# Nanobody designs against a TIGR02301 family protein from Oceanicaulis

Target sequence: MRPLILAFGLMLAFAPLGEAQKLVRPPEYQDPYPVESLARVMGEMHYLDFACKGRQSQAWRDAMVELLDHEAPTRGGYRQRLVDRFNEGFRIQERRSPRCGAEEEMVRQTLAIEGEALSEQLRRTYLQ

Starting nanobody: QVQLVESGGGLVQTGGSLRLSCAASGRTFSDSAMGWFRQAPGKEREFVSSISWNGSITFYANSVKGRFTISRDNAKNTVYLQMNSLKAEDTAVYYCAAEKAGGLIILPEDDVGYWGQGTQVTVSS

Backbone model:
Amino acid sequence: MRPLILAFGLMLAFAPLGEAQKLVRPPEYQDPYPVESLARVMGEMHYLDFACKGRQSQAWRDAMVELLDHEAPTRGGYRQRLVDRFNEGFRIQERRSPRCGAEEEMVRQTLAIEGEALSEQLRRTYLQ
Amino acid sequence: QVQLVESGGGLVQTGGSLRLSCAASGRTFSDSAMGWFRQAPGKEREFVSSISWNGSITFYANSVKGRFTISRDNAKNTVYLQMNSLKAEDTAVYYCAAEKAGGLIILPEDDVGYWGQGTQVTVSS
Repeated sequence: MRPLILAFGLMLAFAPLGEAQKLVRPPEYQDPYPVESLARVMGEMHYLDFACKGRQSQAWRDAMVELLDHEAPTRGGYRQRLVDRFNEGFRIQERRSPRCGAEEEMVRQTLAIEGEALSEQLRRTYLQ
Repeated sequence: QVQLVESGGGLVQTGGSLRLSCAASGRTFSDSAMGWFRQAPGKEREFVSSISWNGSITFYANSVKGRFTISRDNAKNTVYLQMNSLKAEDTAVYYCAAEKAGGLIILPEDDVGYWGQGTQVTVSS
């Protein structure tokens, strides 16, 4: 319940915008490290909030804390890798420096599509 | 002007404890990762511990896990390192560190933008 609720909450944040968006999923490609990739996507989203909504925006960092508590609750290499992937994602968008507004929104939509695919992969894994 | 000022270092016997403090001024760091590094004579500076902006995520070098505890008090703009079960190899100058830009969860050395002057910790038999 708690891991699915946290991941579900993150998945809702990644939901595609509007009814006109692409509804066809890519072929059954599976990311070999979907939680690490999700952490990176969350870091990219955090940069967009940090840069365009303000430094006080904490939603993605708060969600990352919850992800860690469910997926990597104990100290170790896996927990460290997830945090490193989040920081990497933040730095990716920082270097890209998308302009706030239309460009930022396009980047958010791309990340939301990727995050939804990763979240769906995780749902299939846990429910099998 | 941003300053990080360490305190709490000193001489202690093996098995003893010390608590280091790092008071930050000139900027609020409540949105920033902070950490501790150390440098023994003739050695490169090494990571000791890092703490996230809100204190909820911590990391430790393998050599200090279980003995050292990092914490922070954002109301006081201060980060702490509780050092227990001290060993001779813990002898070093300890540096407080804060991230350059903000926004990260954990503080790697390459992202340090502010260093304290350091406080000497000496562990003797």

The site on the target was mostly helical. A hydrophobic patch (Met64, Val65, Leu68, Val83, Phe86, Phe90) lay among polar residues, including Arg55, Arg61, Asn87 and Arg91. The nanobody engaged it mainly through CDR2 and CDR3, with a smaller contribution from CDR1.

All structures and effects on binding were computed by a structure prediction model, and none was measured. Every swap was made in the binder, on the best design so far. Numbering is sequential along each chain and follows no antibody scheme.

## 1. D31E, S56I, L104R

Asp31 in CDR1 had a salt bridge with target Arg55, and Ser56 in CDR2 just brushed target Val65. Leu104 in CDR3 lay against target Asn87 and Phe90. The design ranked far worse than the start, with no reliable placement on the target. Trading a packed leucine for a positive charge in an arginine-rich site may have been costly, but the three swaps could not be separated.

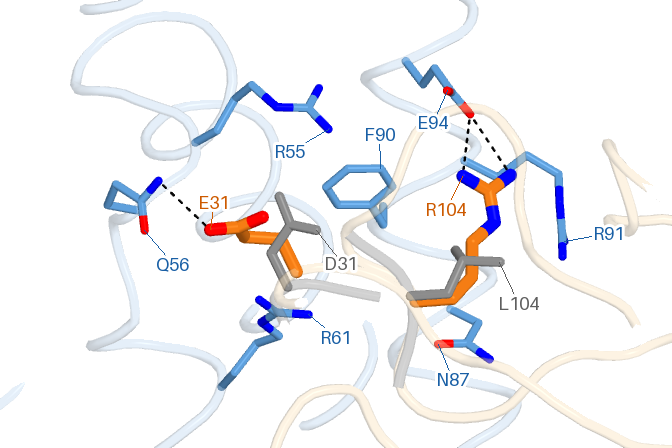
L104R and D31E with target Arg55, Arg61, Asn87 and Phe90; old side chains are gray, new ones orange and target residues blue. These views use one predicted model apiece and draw its polar contacts as dashes; the text counts only contacts that most of the models share.

## 2. W53R, L104G, D111Y

Trp53 in CDR2 rested on target Arg61 and hydrogen-bonded to Gln58. In CDR3, Leu104 covered target Phe90, and Asp111 paired with target Arg91. This combination also came out far behind in the prediction, and its pose was uncertain. Two hydrophobic side chains had gone at once, a plausible cause, though no single swap could be blamed.

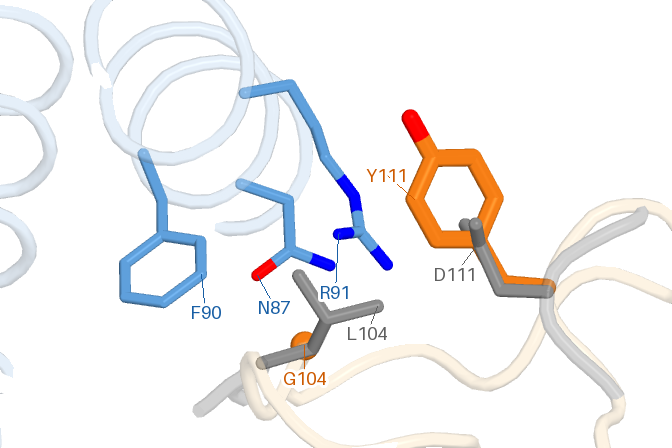
L104G and D111Y, laid onto the earlier design's pose, with target Asn87, Phe90 and Arg91.

## 3. W53F

Only Trp53 changed, the residue contacting target Gln58 and Arg61. The design scored below the start, and the model could not dock it with confidence. Phenylalanine is aromatic but has a smaller face and no ring NH, so it probably replaced neither the full packing nor the hydrogen bond.

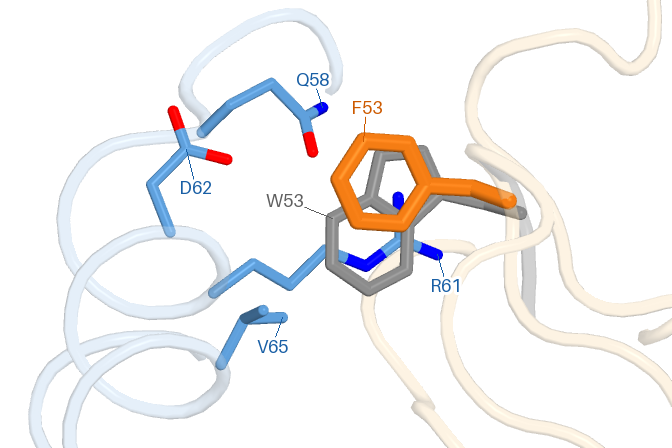
W53F with target Gln58, Arg61, Asp62 and Val65.

## 4. D31P, F59Y, D111A

Asp31 and Asp111 formed salt bridges with target Arg55 and Arg91, respectively. Phe59 in CDR2 leaned on target Arg79, Gln80 and Val83. The ranking was about level with the start, which was retained.

Pro31 lost the bridge but kept a backbone hydrogen bond to target Arg61, while Tyr59 gained one to the backbone of target Gln80. Ala111 made no lasting contact, and binder Asp110 took over the pairing with target Arg91. These gains may have offset the losses.

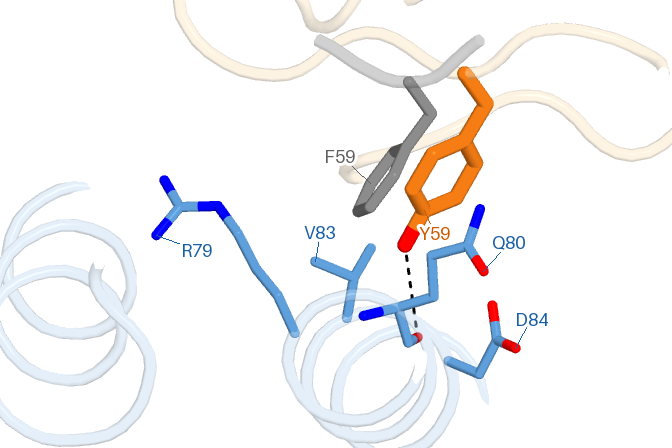
F59Y with target Arg79, Gln80, Val83 and Asp84.

## 5. I106F

Ile106 in CDR3 sat against target Val83, with its backbone hydrogen-bonded to Asn87. The modelled interface was essentially unchanged in rank, and the swap was not kept. Phe106 preserved the hydrogen bond but not the packing. Binder Phe59 and Ile105 also lost contact with target Arg79 and Arg61, respectively. The backbone bond may have mattered more here than the side chain.

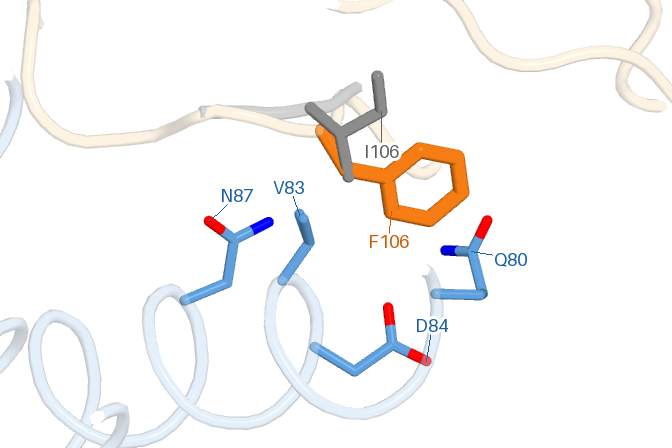
I106F with target Gln80, Val83, Asp84 and Asn87.

## 6. S56G

Ser56 made only glancing contact with target Val65. With glycine there, the design ranked far worse and had no dependable pose. So slight a contact did not explain the result. Serine may have helped to shape CDR2, which glycine would leave more flexible.

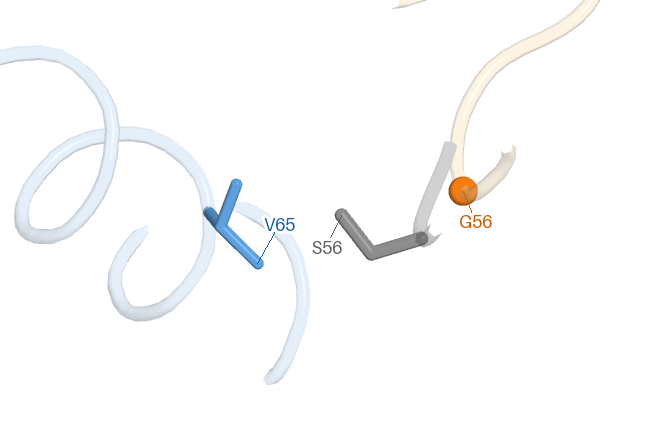
S56G with target Val65.

## 7. R27K, A101I, L104I

Arg27 in CDR1 lay near the like charge of target Arg55, to which the backbone of binder Ala101 was hydrogen-bonded. Leu104 contacted target Asn87 and Phe90. The design came out behind the start, without a trustworthy pose. Lysine retained the positive charge, and two isoleucines branching next to the backbone may have crowded CDR3. Their individual effects remained unknown.

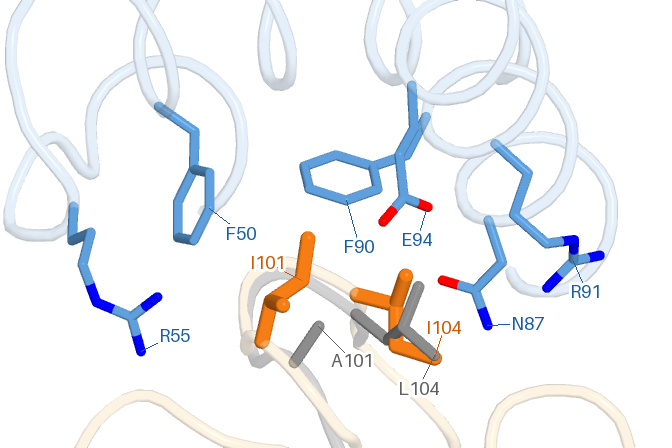
L104I and A101I with target Phe50, Arg55, Asn87 and Phe90.

## 8. I105L

Ile105 in CDR3 nestled among target Arg61, Met64, Val83 and Phe86, and its backbone bonded to Asn87. The modelled interface improved, making this the best design so far. Leu105 kept those contacts except the one with target Met64, so added contacts did not account for the gain. The pocket seemed to accept either aliphatic shape at this size.

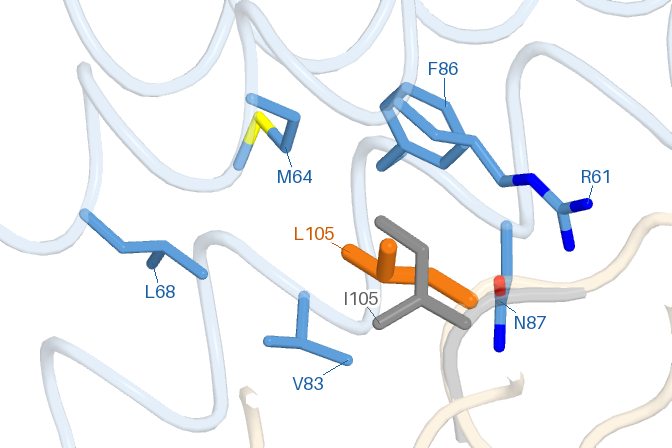
I105L with target Arg61, Met64, Val83, Phe86 and Asn87.

## 9. D31N, L104F, L105Y

Asp31 supplied the charge opposite target Arg55. Leu104 and Leu105 together covered target Phe90, Phe86 and Val83. The design scored far below the I105L design, and no convincing complex emerged. Two adjacent aromatic rings may have been too bulky, although the simultaneous loss of the Asp31 charge left the cause open.

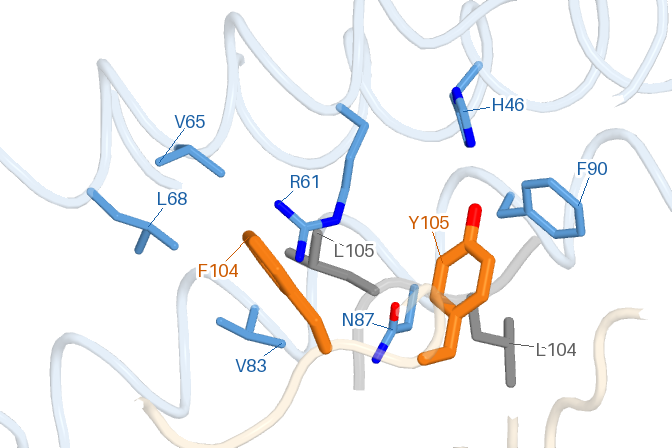
L105Y and L104F with target Arg61, Val83, Asn87 and Phe90.

## 10. L105T

Leu105 occupied the pocket lined by target Arg61, Val83 and Phe86. Threonine came out far behind in the prediction, with an unreliable pose. It is smaller than leucine or isoleucine, so it probably underfilled the pocket while placing a hydroxyl in largely nonpolar surroundings.

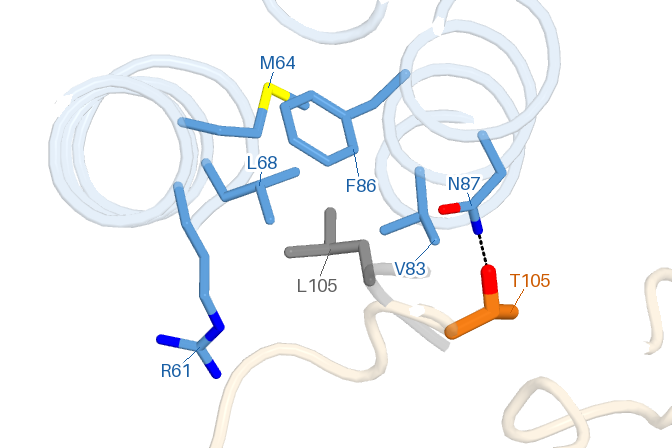
L105T with target Arg61, Met64, Val83 and Phe86.

## 11. W53R

Trp53 lay against target Gln58 and Arg61 and hydrogen-bonded to the former. The modelled interface deteriorated sharply. Arg53 ended up beside the positive charge of target Arg61. Binder Asp31 lost its backbone bond to that residue, and binder Ile57 came off target Leu68. Repulsion probably added to the cost of removing the large ring, which phenylalanine had also failed to replace.

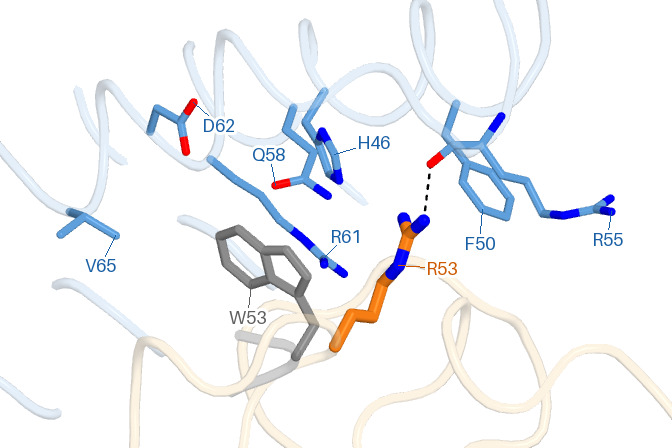
W53R with target Arg55, Gln58, Arg61 and Val65.

## 12. P108Q

Pro108 in CDR3 only grazed target Asn87 and Arg91. The design ranked better and became the best so far, carrying both I105L and P108Q. Gln108 formed a hydrogen bond to target Asp84. Its long side chain ends in an amide that can donate to a carboxylate, which likely explained the gain.

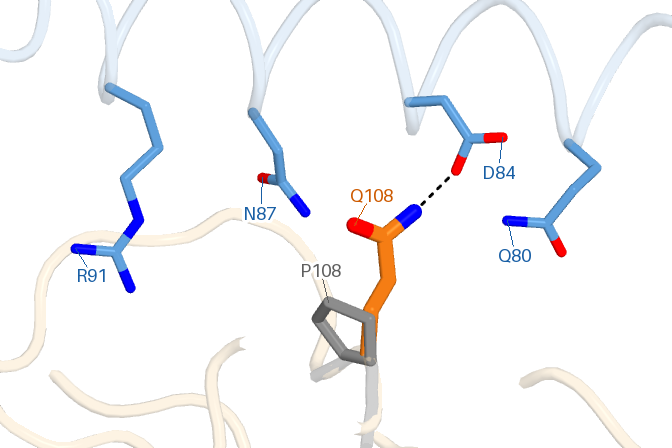
P108Q with target Asp84, Asn87 and Arg91.

## 13. L105I, Q108P, D111Y

Two swaps restored starting residues: Leu105 had been in the pocket at target Met64, Val83 and Phe86, and Gln108 had bonded to target Asp84. The third replaced Asp111, the partner of target Arg91. The design came out ahead in the prediction and was carried forward.

The bond to target Asp84 disappeared, but Tyr111 packed against target Arg91 and Glu94 and hydrogen-bonded to Glu94. Binder Asp110 assumed the salt bridge with target Arg91. This design differed from the start only by D111Y, so that swap could be credited with the gain over the start. Tyrosine probably helped by adding contacts while its neighbour preserved the charge pair.

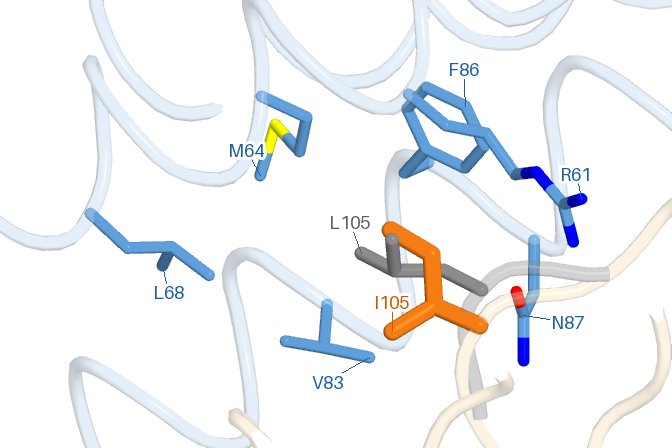
L105I with target Arg61, Met64, Val83 and Phe86.

## 14. G102A

Gly102 in CDR3 made backbone hydrogen bonds to target His46 and Arg61. Alanine scored above it, and G102A joined D111Y in the best design so far. Ala102 kept the bond to target His46, lost the one to Arg61, and packed against Phe50 and Arg55. The backbone of binder Lys100 also gained a bond to target Arg55. The methyl group probably filled a small gap and may have steadied the loop.

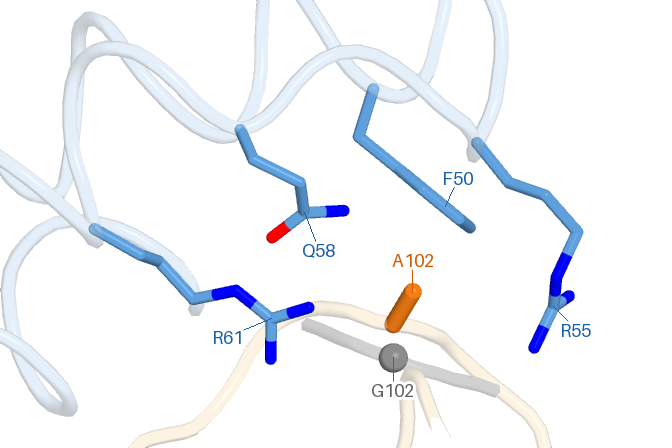
G102A with target Phe50, Arg55, Gln58 and Arg61.

## 15. G103N

Gly103 lay in light contact with target His46, Arg61, Phe86 and Phe90. The design ranked far worse than the G102A design, and its placement was uncertain. With so many neighbours, there may have been no room for a side chain, or the loop may have needed backbone angles that favor glycine.

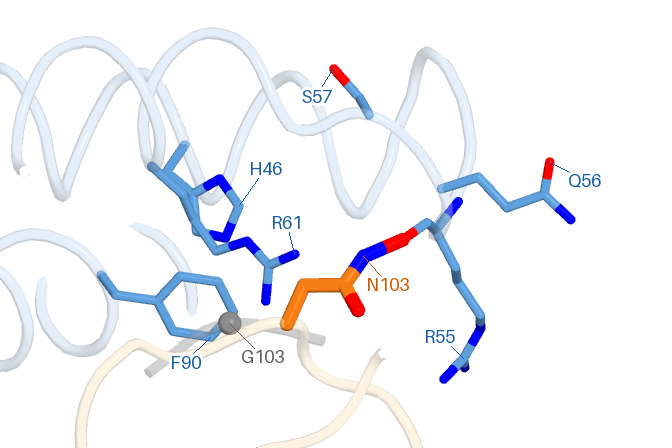
G103N with target His46, Arg55, Arg61 and Phe90.

## 16. S32K

Ser32 in CDR1 made marginal contact with target Arg55. Lysine scored far below serine. The binder shifted, and Lys32 found no stable partner. Binder Lys100 and Ala102 lost their contacts with target Arg55, and binder Thr58 lost its hydrogen bond to target Arg75. A long, positive side chain near target Arg55 may have pushed the loops out of position.

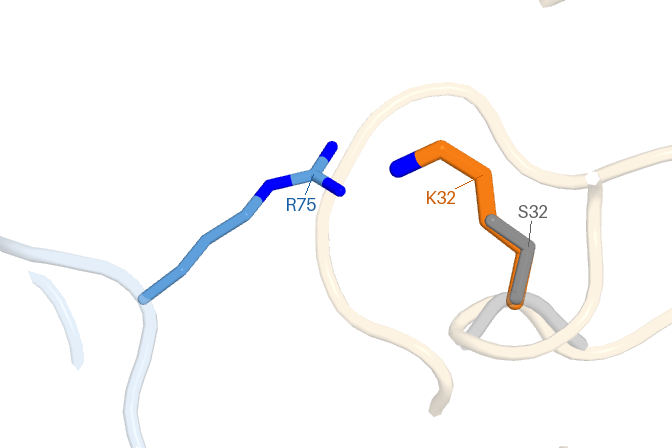
S32K, with the old binder laid onto the new pose and target Arg75 drawn.

## 17. N54I

Asn54 in CDR2 only skimmed target Val65. The modelled interface deteriorated greatly, leaving no credible pose. The contacts offered little explanation, since isoleucine would seem a good partner for valine. Asparagine often stabilizes turns, so the loss may have arisen within CDR2 itself.

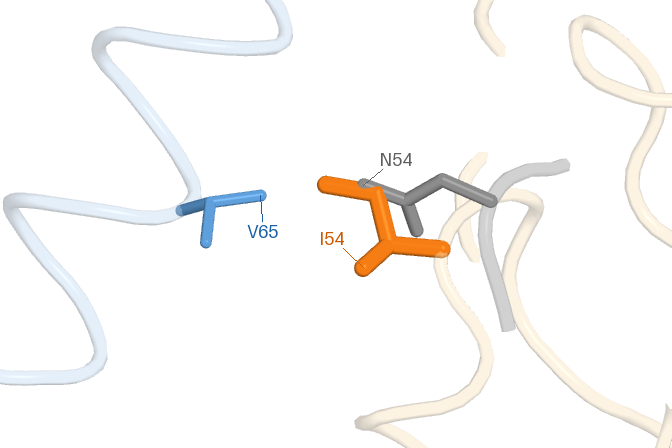
N54I with target Val65.

## 18. P108N

Pro108 again sat at the fringe of target Asn87 and Arg91. Asparagine came out far behind in the prediction and made no persistent target contact. The pose moved, separating binder Asp31 from target Arg55 and binder Trp53 from target Val65. Asparagine may have given up proline's rigidity while being too short to reach target Asp84 as glutamine had, though the surrounding sequence also differed.

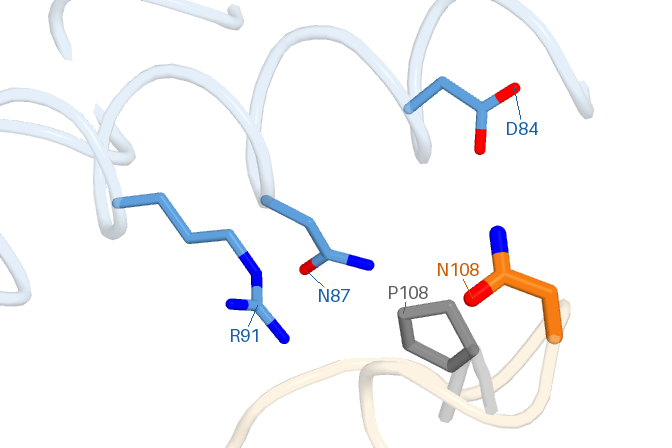
P108N with target Asp84, Asn87 and Arg91.

## The best design and what the target favors

Design 14, which differed from the start by G102A and D111Y, was the best overall. It ranked far better than the start and had a confidently predicted interface.

Final sequence: QVQLVESGGGLVQTGGSLRLSCAASGRTFSDSAMGWFRQAPGKEREFVSSISWNGSITFYANSVKGRFTISRDNAKNTVYLQMNSLKAEDTAVYYCAAEKAAGLIILPEDYVGYWGQGTQVTVSS

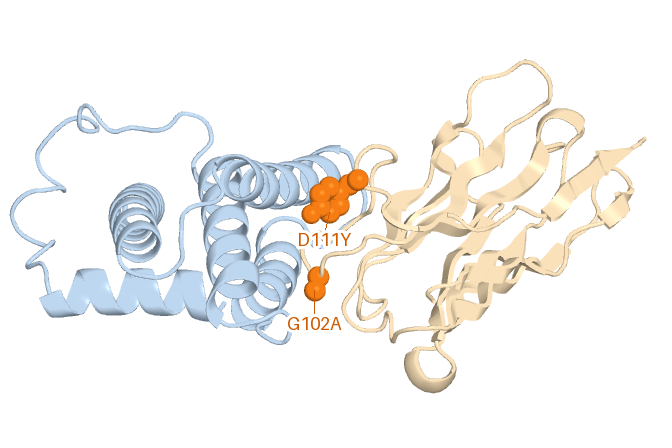
The final complex, with the target pale blue, the binder pale orange and side chains that differ from the start as orange spheres.

The predictions favored an interface built around CDR3, whose backbone hydrogen-bonded to target His46, Arg55, Arg61 and Asn87. Binder position 105 needed isoleucine or leucine against target Val83 and Phe86. Leu104 covered target Phe90, and every design replacing it ranked worse, though always alongside other swaps. Small residues suited the preceding stretch: alanine at 102 against target Phe50, and glycine at 103.

At the edge, the model favored tyrosine at 111 against target Arg91 and Glu94, with binder Asp110 supplying the salt bridge. Position 108 accepted proline or, in an earlier design, glutamine reaching target Asp84. In CDR2, position 53 preferred tryptophan against target Arg61, while binder Ile57 and Phe59 covered target Leu68 and Val83.

The predictions argued against new positive charges near target Arg55 and Arg61, a small polar residue at 105, and asparagine at 103 or 108. They also favored keeping binder Asn54 and Ser56, which had little contact with the target but were costly to replace.